A surface that mixes greasy side chains with clusters of glutamate poses a binder two chemical problems at once: covering the hydrocarbon closely, and giving the carboxylates either polar partners or room to stay wet. The mostly helical site considered here, on a bacterial PIN domain-containing protein, was such a surface, and the binder was a nanobody. All the structures and outcomes that follow were computed rather than measured.

Target: MRLVTEVVIDASALLAFLKGEERALNELEEILPKALISSVNFCEVATILGGLGMPKEIIEEVVEETVGKIVSFDDSQALIAADLRHLTKPYGLSLGDRACLALGLTYKLPVYTADKIWKKIDIDIPIELIR

Starting nanobody: QVQLVESGGGLVRPGGSLRLSCAASGSDLHFVLRGWYRQAPGKQRELVARISGTGRTRYADSVKGRFTISRDNAKNAVYLQMNSLKPEDTAVYYCNAIAISSVVEQYWGQGTQVTVSS

This is the structural model for those sequences.
Amino acid sequence: MRLVTEVVIDASALLAFLKGEERALNELEEILPKALISSVNFCEVATILGGLGMPKEIIEEVVEETVGKIVSFDDSQALIAADLRHLTKPYGLSLGDRACLALGLTYKLPVYTADKIWKKIDIDIPIELIR
Amino acid sequence: QVQLVESGGGLVRPGGSLRLSCAASGSDLHFVLRGWYRQAPGKQRELVARISGTGRTRYADSVKGRFTISRDNAKNAVYLQMNSLKPEDTAVYYCNAIAISSVVEQYWGQGTQVTVSS
Repeated sequence: MRLVTEVVIDASALLAFLKGEERALNELEEILPKALISSVNFCEVATILGGLGMPKEIIEEVVEETVGKIVSFDDSQALIAADLRHLTKPYGLSLGDRACLALGLTYKLPVYTADKIWKKIDIDIPIELIR
Repeated sequence: QVQLVESGGGLVRPGGSLRLSCAASGSDLHFVLRGWYRQAPGKQRELVARISGTGRTRYADSVKGRFTISRDNAKNAVYLQMNSLKPEDTAVYYCNAIAISSVVEQYWGQGTQVTVSS
């Protein structure tokens, strides 16, 4: 079964939307219901929201009601993320960033990010920058 | 300081309709979740409907197909259209909203009474 009209989103873009940043609100509102987020990036978002005082149950509800799906980071994605180190190390991308890109490669979907450095990466999926 | 103001409650016969409104005042906050809860006498407060910052909705099983939550971002308002009302829907209805700033903040309205009876 084919996933319908989806994108991948990183932690930075989701957080920008949740915090109400104007460009994120304007650009992501219609996209987020179709967005996949890696469970690794969910962990990053949950860490920040928890640090701001959000209870765990509310964190899960907020993210699930905002994005289309939280996707588990599995063995196949882990190998893709490992292979990405050569392309991403010069730009300082973390394991979480590579998990996001690996999800995009796995599903052949564009990746949305608030971090402009990602546009420099020579990778075989579209990188869309939140402006 | 943010205040949620509910309106639209009242007395209605079974099968009737009401439209609840909840407007936020005092700040231009982005709400990540908004919703309606209700509490009948002697019962715990329960979720009725929620709407996210992207417009995704969720309903309690007891109201699906009869109630519709919606929003108007320009007015920073959320609405609950209640159709085919039953005596079991009698309760105080509370608006709820969650925002993220330097901390996470949860807001509740004062409540509006809905009474469904002959």

Residues are numbered sequentially along each chain, without an antibody numbering scheme. Every change is in the nanobody, and each variant was compared with the parent sequence, meaning the best design up to that point.

H30→V + G53→N scored below the parent sequence. In CDR1, H30 had lain against target F17, G20 and L25, and the shorter valine no longer reached F17. N53 in CDR2 did meet that ring, which glycine had only grazed, but the pair was a net loss.

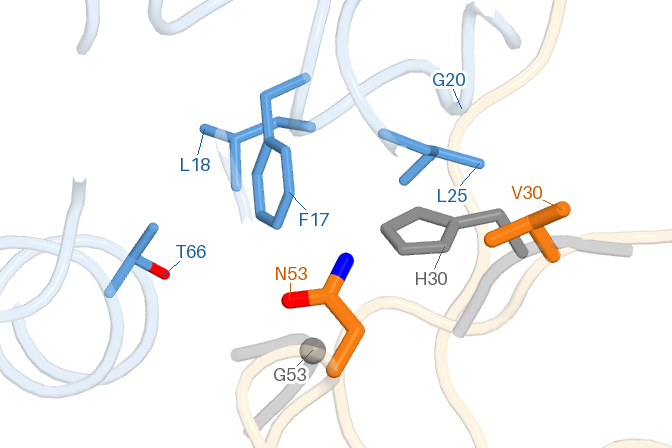
H30→V + G53→N near target F17, G20 and L25, with old side chains in gray, new ones in orange and target residues in blue. Here and below, any dashes link polar atoms that lie close in one sampled model; the text counts only contacts that most of the models share.

With L33→I + G53→E + T54→Q + I100→S, the modelled interface deteriorated sharply, and no reliable pose emerged. Binder L33 had contacted target E61 and V62, T54 had sat among target F17, L32, P33 and T66, and I100 had covered target L18 and M54. Adding polarity at these largely oily spots, plus an acid near target E29, could have hurt in several ways.

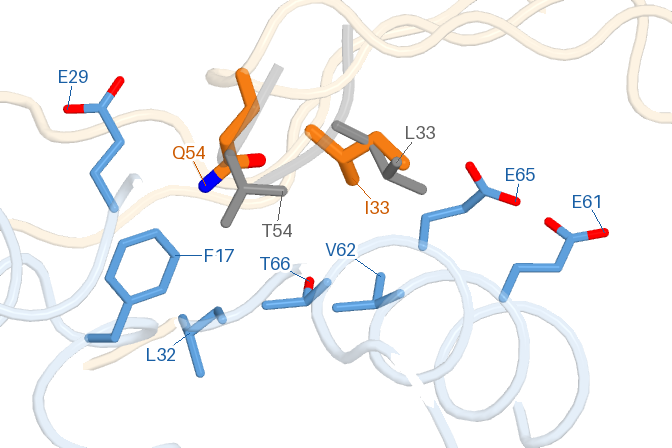
T54→Q and L33→I with target F17, L32, E61, V62 and T66.

T54→R + R58→Q also scored far below the parent sequence, without a dependable placement. It put a long cation where the compact threonine had fitted and removed the charge behind R58's salt bridge to target E65. Either could have been responsible.

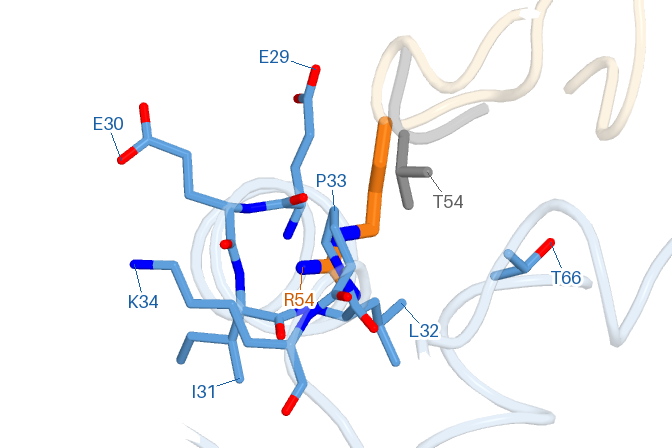
T54→R, laid onto the earlier design's pose, beside target E29, L32, P33 and T66.

On its own, T54→D made the modelled interface much worse, again leaving the pose uncertain. Aspartate is about the size of threonine, so the likely trouble was shedding water from a carboxylate next to target F17, L32 and P33, with E29 and E65 nearby.

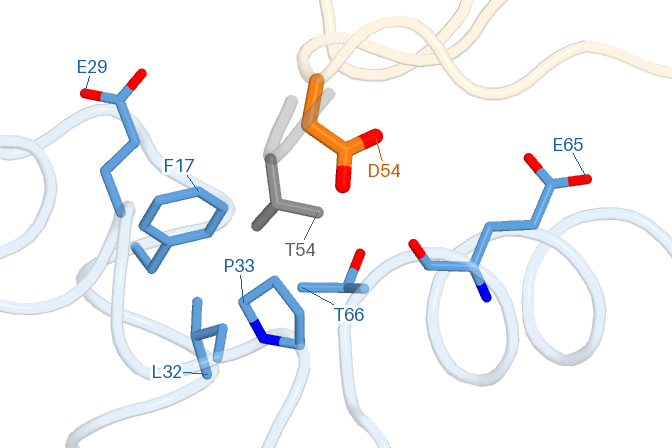
T54→D among target F17, E29, L32, P33 and E65.

T54→V scored above the parent sequence and replaced it. Valine kept the contacts with target F17, L32, P33 and T66, and binder H30 picked up target L18. Exchanging a hydroxyl for a methyl preserves the branched shape, which suggests that this pocket preferred that shape without the polarity.

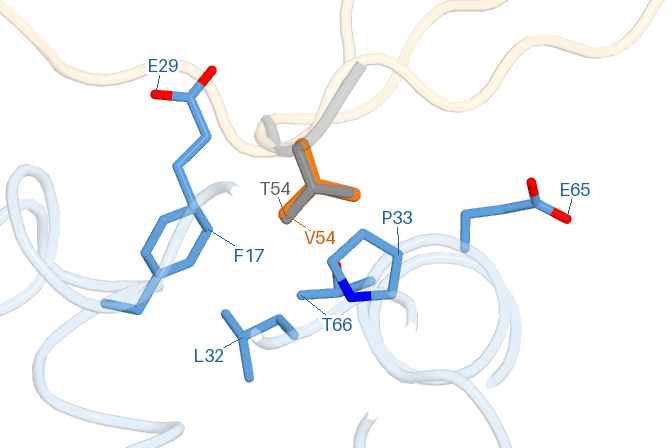
T54→V with target F17, L32, P33 and T66.

The modelled interface deteriorated with L33→I + R56→Y + R58→K + I100→M. I33 kept target V62 but lost E61, Y56 met target R2 and E65 but lacked arginine's hydrogen bonds to the target backbone, and K58 gave up the E65 salt bridge, which binder R50 took over. M100 traded target M54 for K19 and L49, while binder H30 slipped off target F17 and L18. No single cause could be picked out.

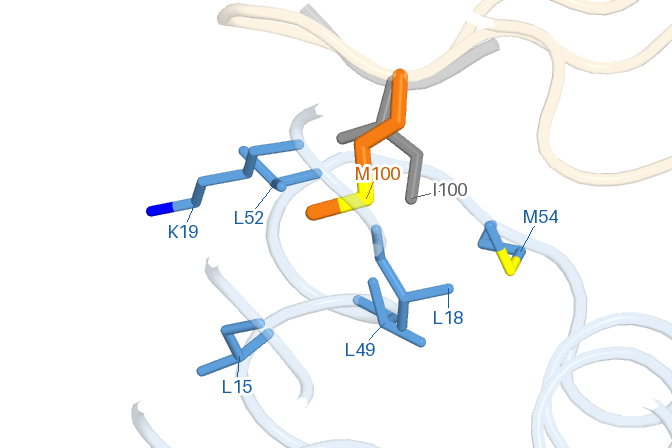
I100→M near target L18, K19, L49 and M54.

V104→T scored level with the parent sequence and was not kept. This CDR3 position retained its main-chain hydrogen bond to target L52. Threonine added hydrogen bonds to the backbone of target L52 and M54 but lost packing against target L52 and G53, so the two effects may have cancelled.

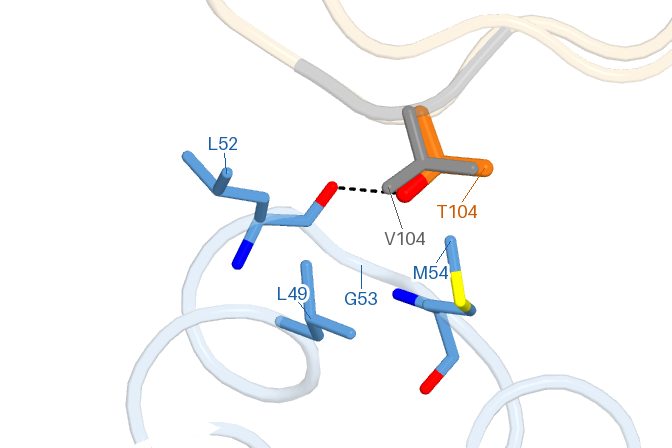
V104→T beside target L49, L52, G53 and M54.

S102→E left the modelled interface essentially unchanged. Both side chains only brushed target L52, so the new charge presumably stayed in water.

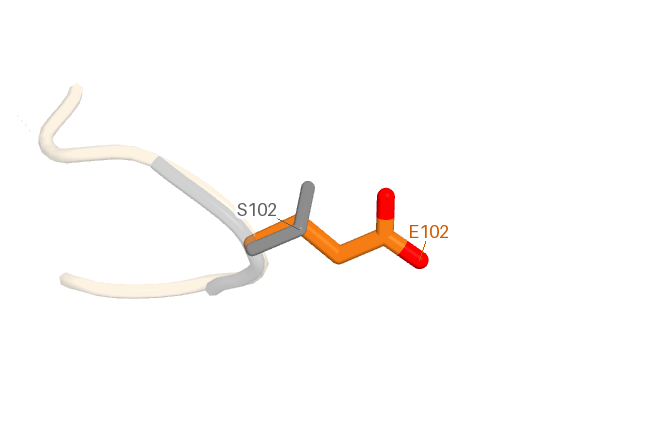
S102→E, with no target residue close enough to draw.

I98→S scored far below the parent sequence, and the complex could not be placed with confidence. The CDR3 isoleucine had rested on target I58. A small hydroxyl side chain probably left that hydrophobic spot uncovered, though the isoleucine may also have supported its own loop.

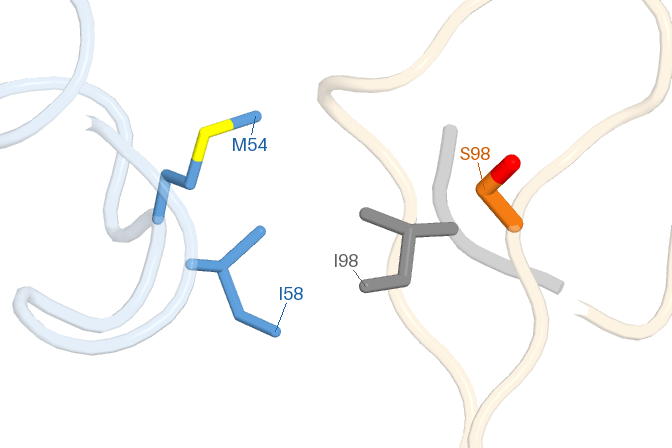
I98→S near target M54 and I58.

A large deterioration followed V54→A + S102→E. Alanine still touched target F17, P33 and T66 but fell short of L32, while E102 stayed peripheral. Since S102→E alone had been neutral in the same parent sequence, the loss pointed to position 54, where being nonpolar was apparently not enough without the bulk to fill the pocket.

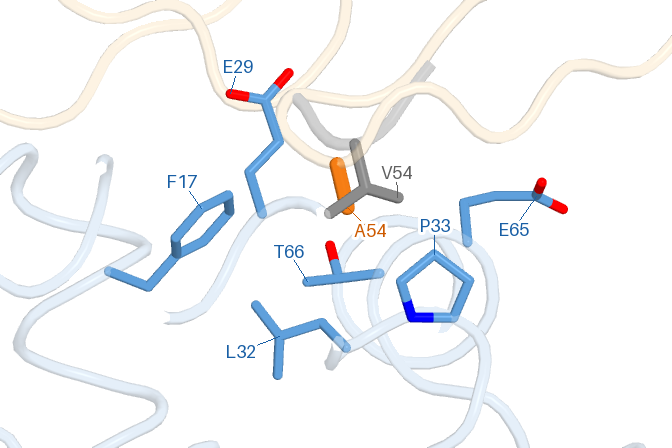
V54→A with target F17, L32, P33 and T66.

T57→A + S101→T improved the modelled interface and became the parent sequence. The old side chains had only skimmed target E65 and L52, respectively, and neither new one made a lasting contact. Binder R58, however, gained a salt bridge to target E64 and packing against E61 and E65. The benefit may have been indirect, through the positioning of CDR2, but the two changes were not separated.

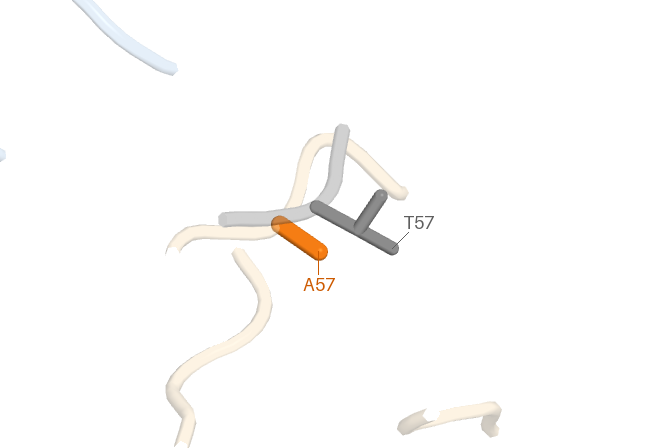
T57→A, with no target residue near enough to be shown.

G53→A scored about the same as the parent sequence and was set aside. Its methyl group rested on target F17, where glycine had made only glancing contact, but this alone brought no clear benefit.

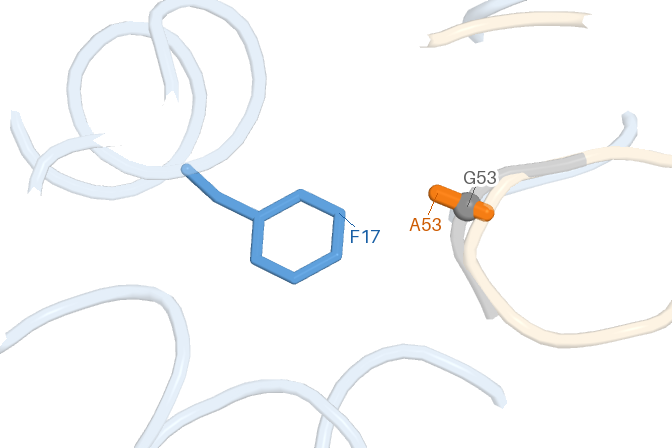
G53→A next to target F17.

G53→A + R56→G + I100→V + V104→T scored above the parent sequence, and all four changes were carried forward. A53 met target F17, and T104 again hydrogen-bonded to the backbone of target L52 and M54. V100 kept target M54 while shifting from L18 and K19 to L49 and L52. G56 gave up arginine's hydrogen bonds to the backbone of target P33, E64 and V67, yet the backbone of binder A57 now bonded to target E65, binder R58 paired with target E60, and binder I98 regained its contact with target I58. The changes at 53 and 104 had each been neutral alone, so the gain may have come from 56, from 100 or from the combination.

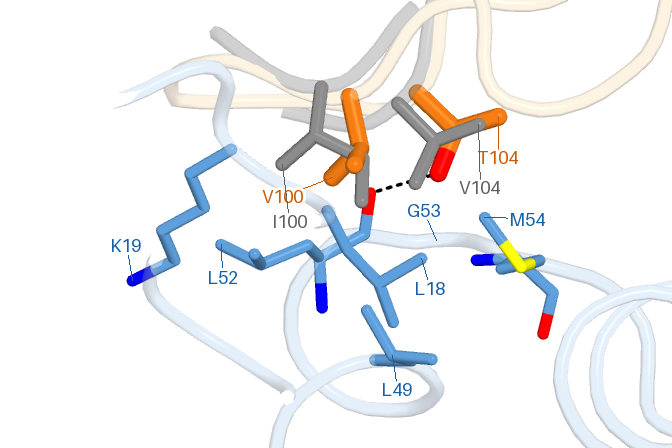
I100→V and V104→T with target L18, K19, L49, L52 and M54.

E105→L + Q106→E made no appreciable difference to the modelled interface. Neither CDR3 position held a contact with the target before or after. The salt bridge from binder R58 to target E60 disappeared at no evident cost.

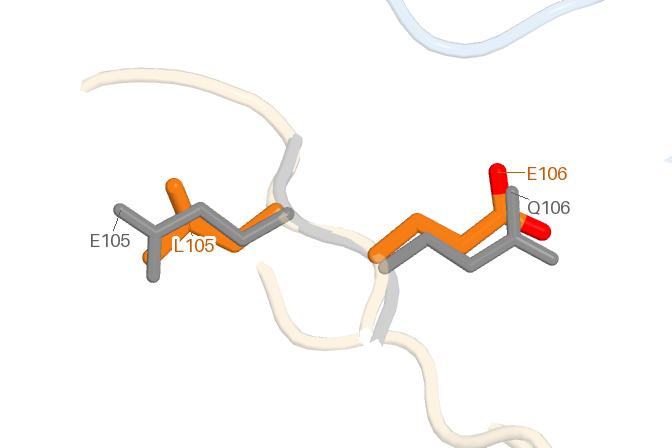
E105→L + Q106→E, with no target residue within drawing range.

Under A53→G + G56→S + A57→T + T101→R, the modelled interface deteriorated greatly. Binder position 53 lost its packing on target F17, position 57 its backbone hydrogen bond to target E65, and R58 its bridge to target E60. S56 and R101 remained marginal to the interface. The CDR2 turn may have relied on its particular arrangement of small residues, but these contacts did not fully explain so large a drop.

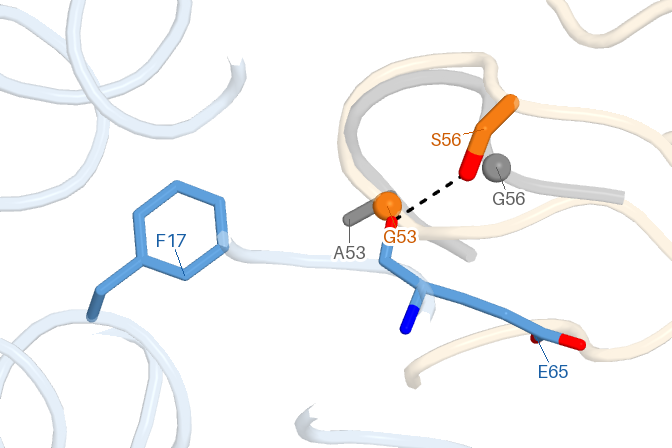
A53→G and G56→S near target F17 and E65.

S102→E + E105→L scored on a par with the parent sequence. E102 just grazed target L52, as serine had, and position 105 stayed clear of the target. Binder R58 again let go of target E60, suggesting that this pairing was dispensable.

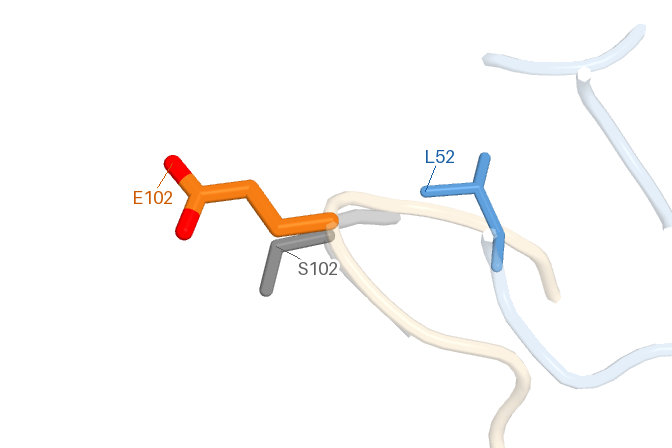
S102→E beside target L52.

R50→Y + A53→S scored below the parent sequence. Tyrosine lay against target E61 but could not reproduce arginine's salt bridge, and serine lost alanine's packing on target F17. The bridges from binder R58 to target E60 and from framework R71 to target E29 also went. Poorer charge pairing was a plausible cause, although neither change was tested alone.

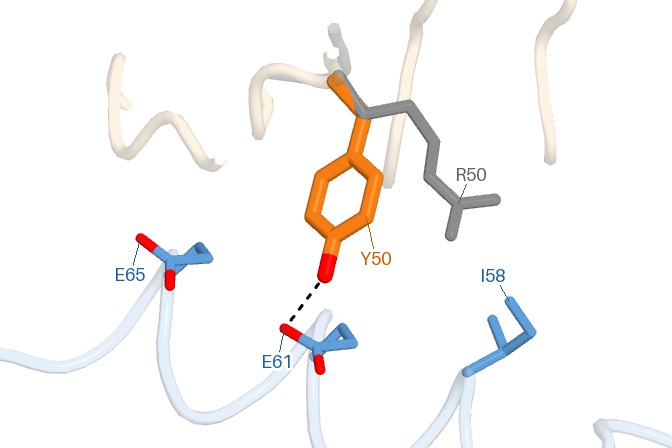
R50→Y with target I58, E61 and E65.

The modelled interface held steady with S102→E + Q106→E, so the parent sequence stayed. Position 102 still hardly reached target L52, position 106 made no stable contact, and binder R58's bridge to target E60 lapsed. Even on this acidic target, extra carboxylates seemed tolerable away from the contact surface.

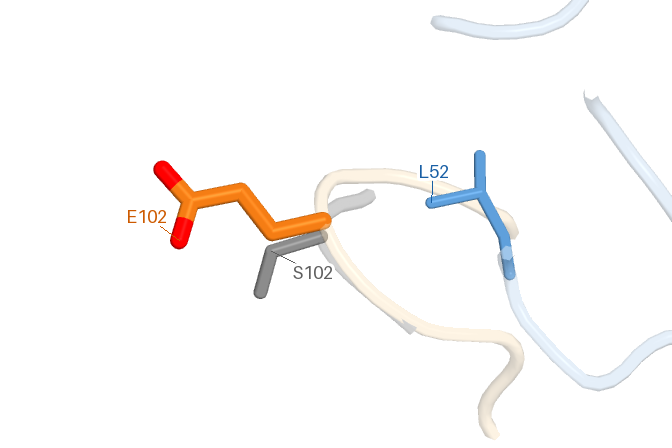
S102→E shown with target L52.

The best design overall carried G53→A + T54→V + R56→G + T57→A + I100→V + S101→T + V104→T. It scored far above the starting nanobody, with a confidently predicted interface.

Final nanobody: QVQLVESGGGLVRPGGSLRLSCAASGSDLHFVLRGWYRQAPGKQRELVARISAVGGARYADSVKGRFTISRDNAKNAVYLQMNSLKPEDTAVYYCNAIAVTSVTEQYWGQGTQVTVSS

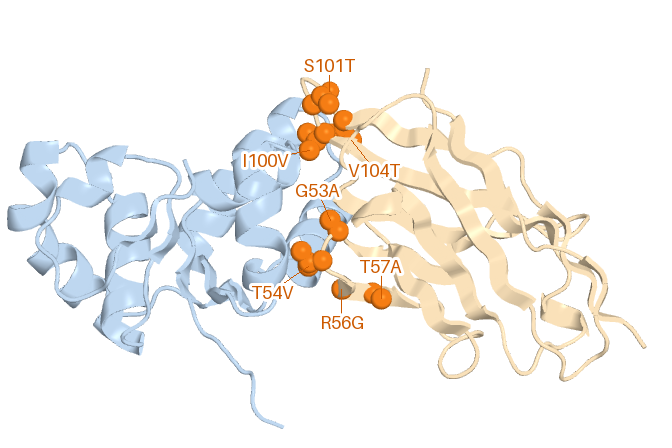
The whole final complex, with the target in pale blue, the nanobody in pale orange and side chains that differ from the start as orange spheres.

For this target, the predictions favored closely fitted hydrophobic side chains flanked by arginines. The clearest preferences were valine at binder 54, filling the pocket of target F17, L32, P33 and T66, and isoleucine at binder 98, over target I58. Binder H30, V32, L33 and V100 covered the remaining greasy surface, including target L18, L25, V62, L49 and M54. Among the acids, binder R50 paired with target E61, R58 with E64 and E65, and R71 with E29, though none of these arginines was tested alone. Small residues at binder 53, 56 and 57 were favored as part of combinations, and position 104 accepted valine or threonine while its main chain bonded to target L52. Binder 102, 105 and 106 offered little to gain. The predictions argued against a charged or undersized residue at 54, a small polar one at 98 and, more tentatively, replacing the arginines that faced the glutamates.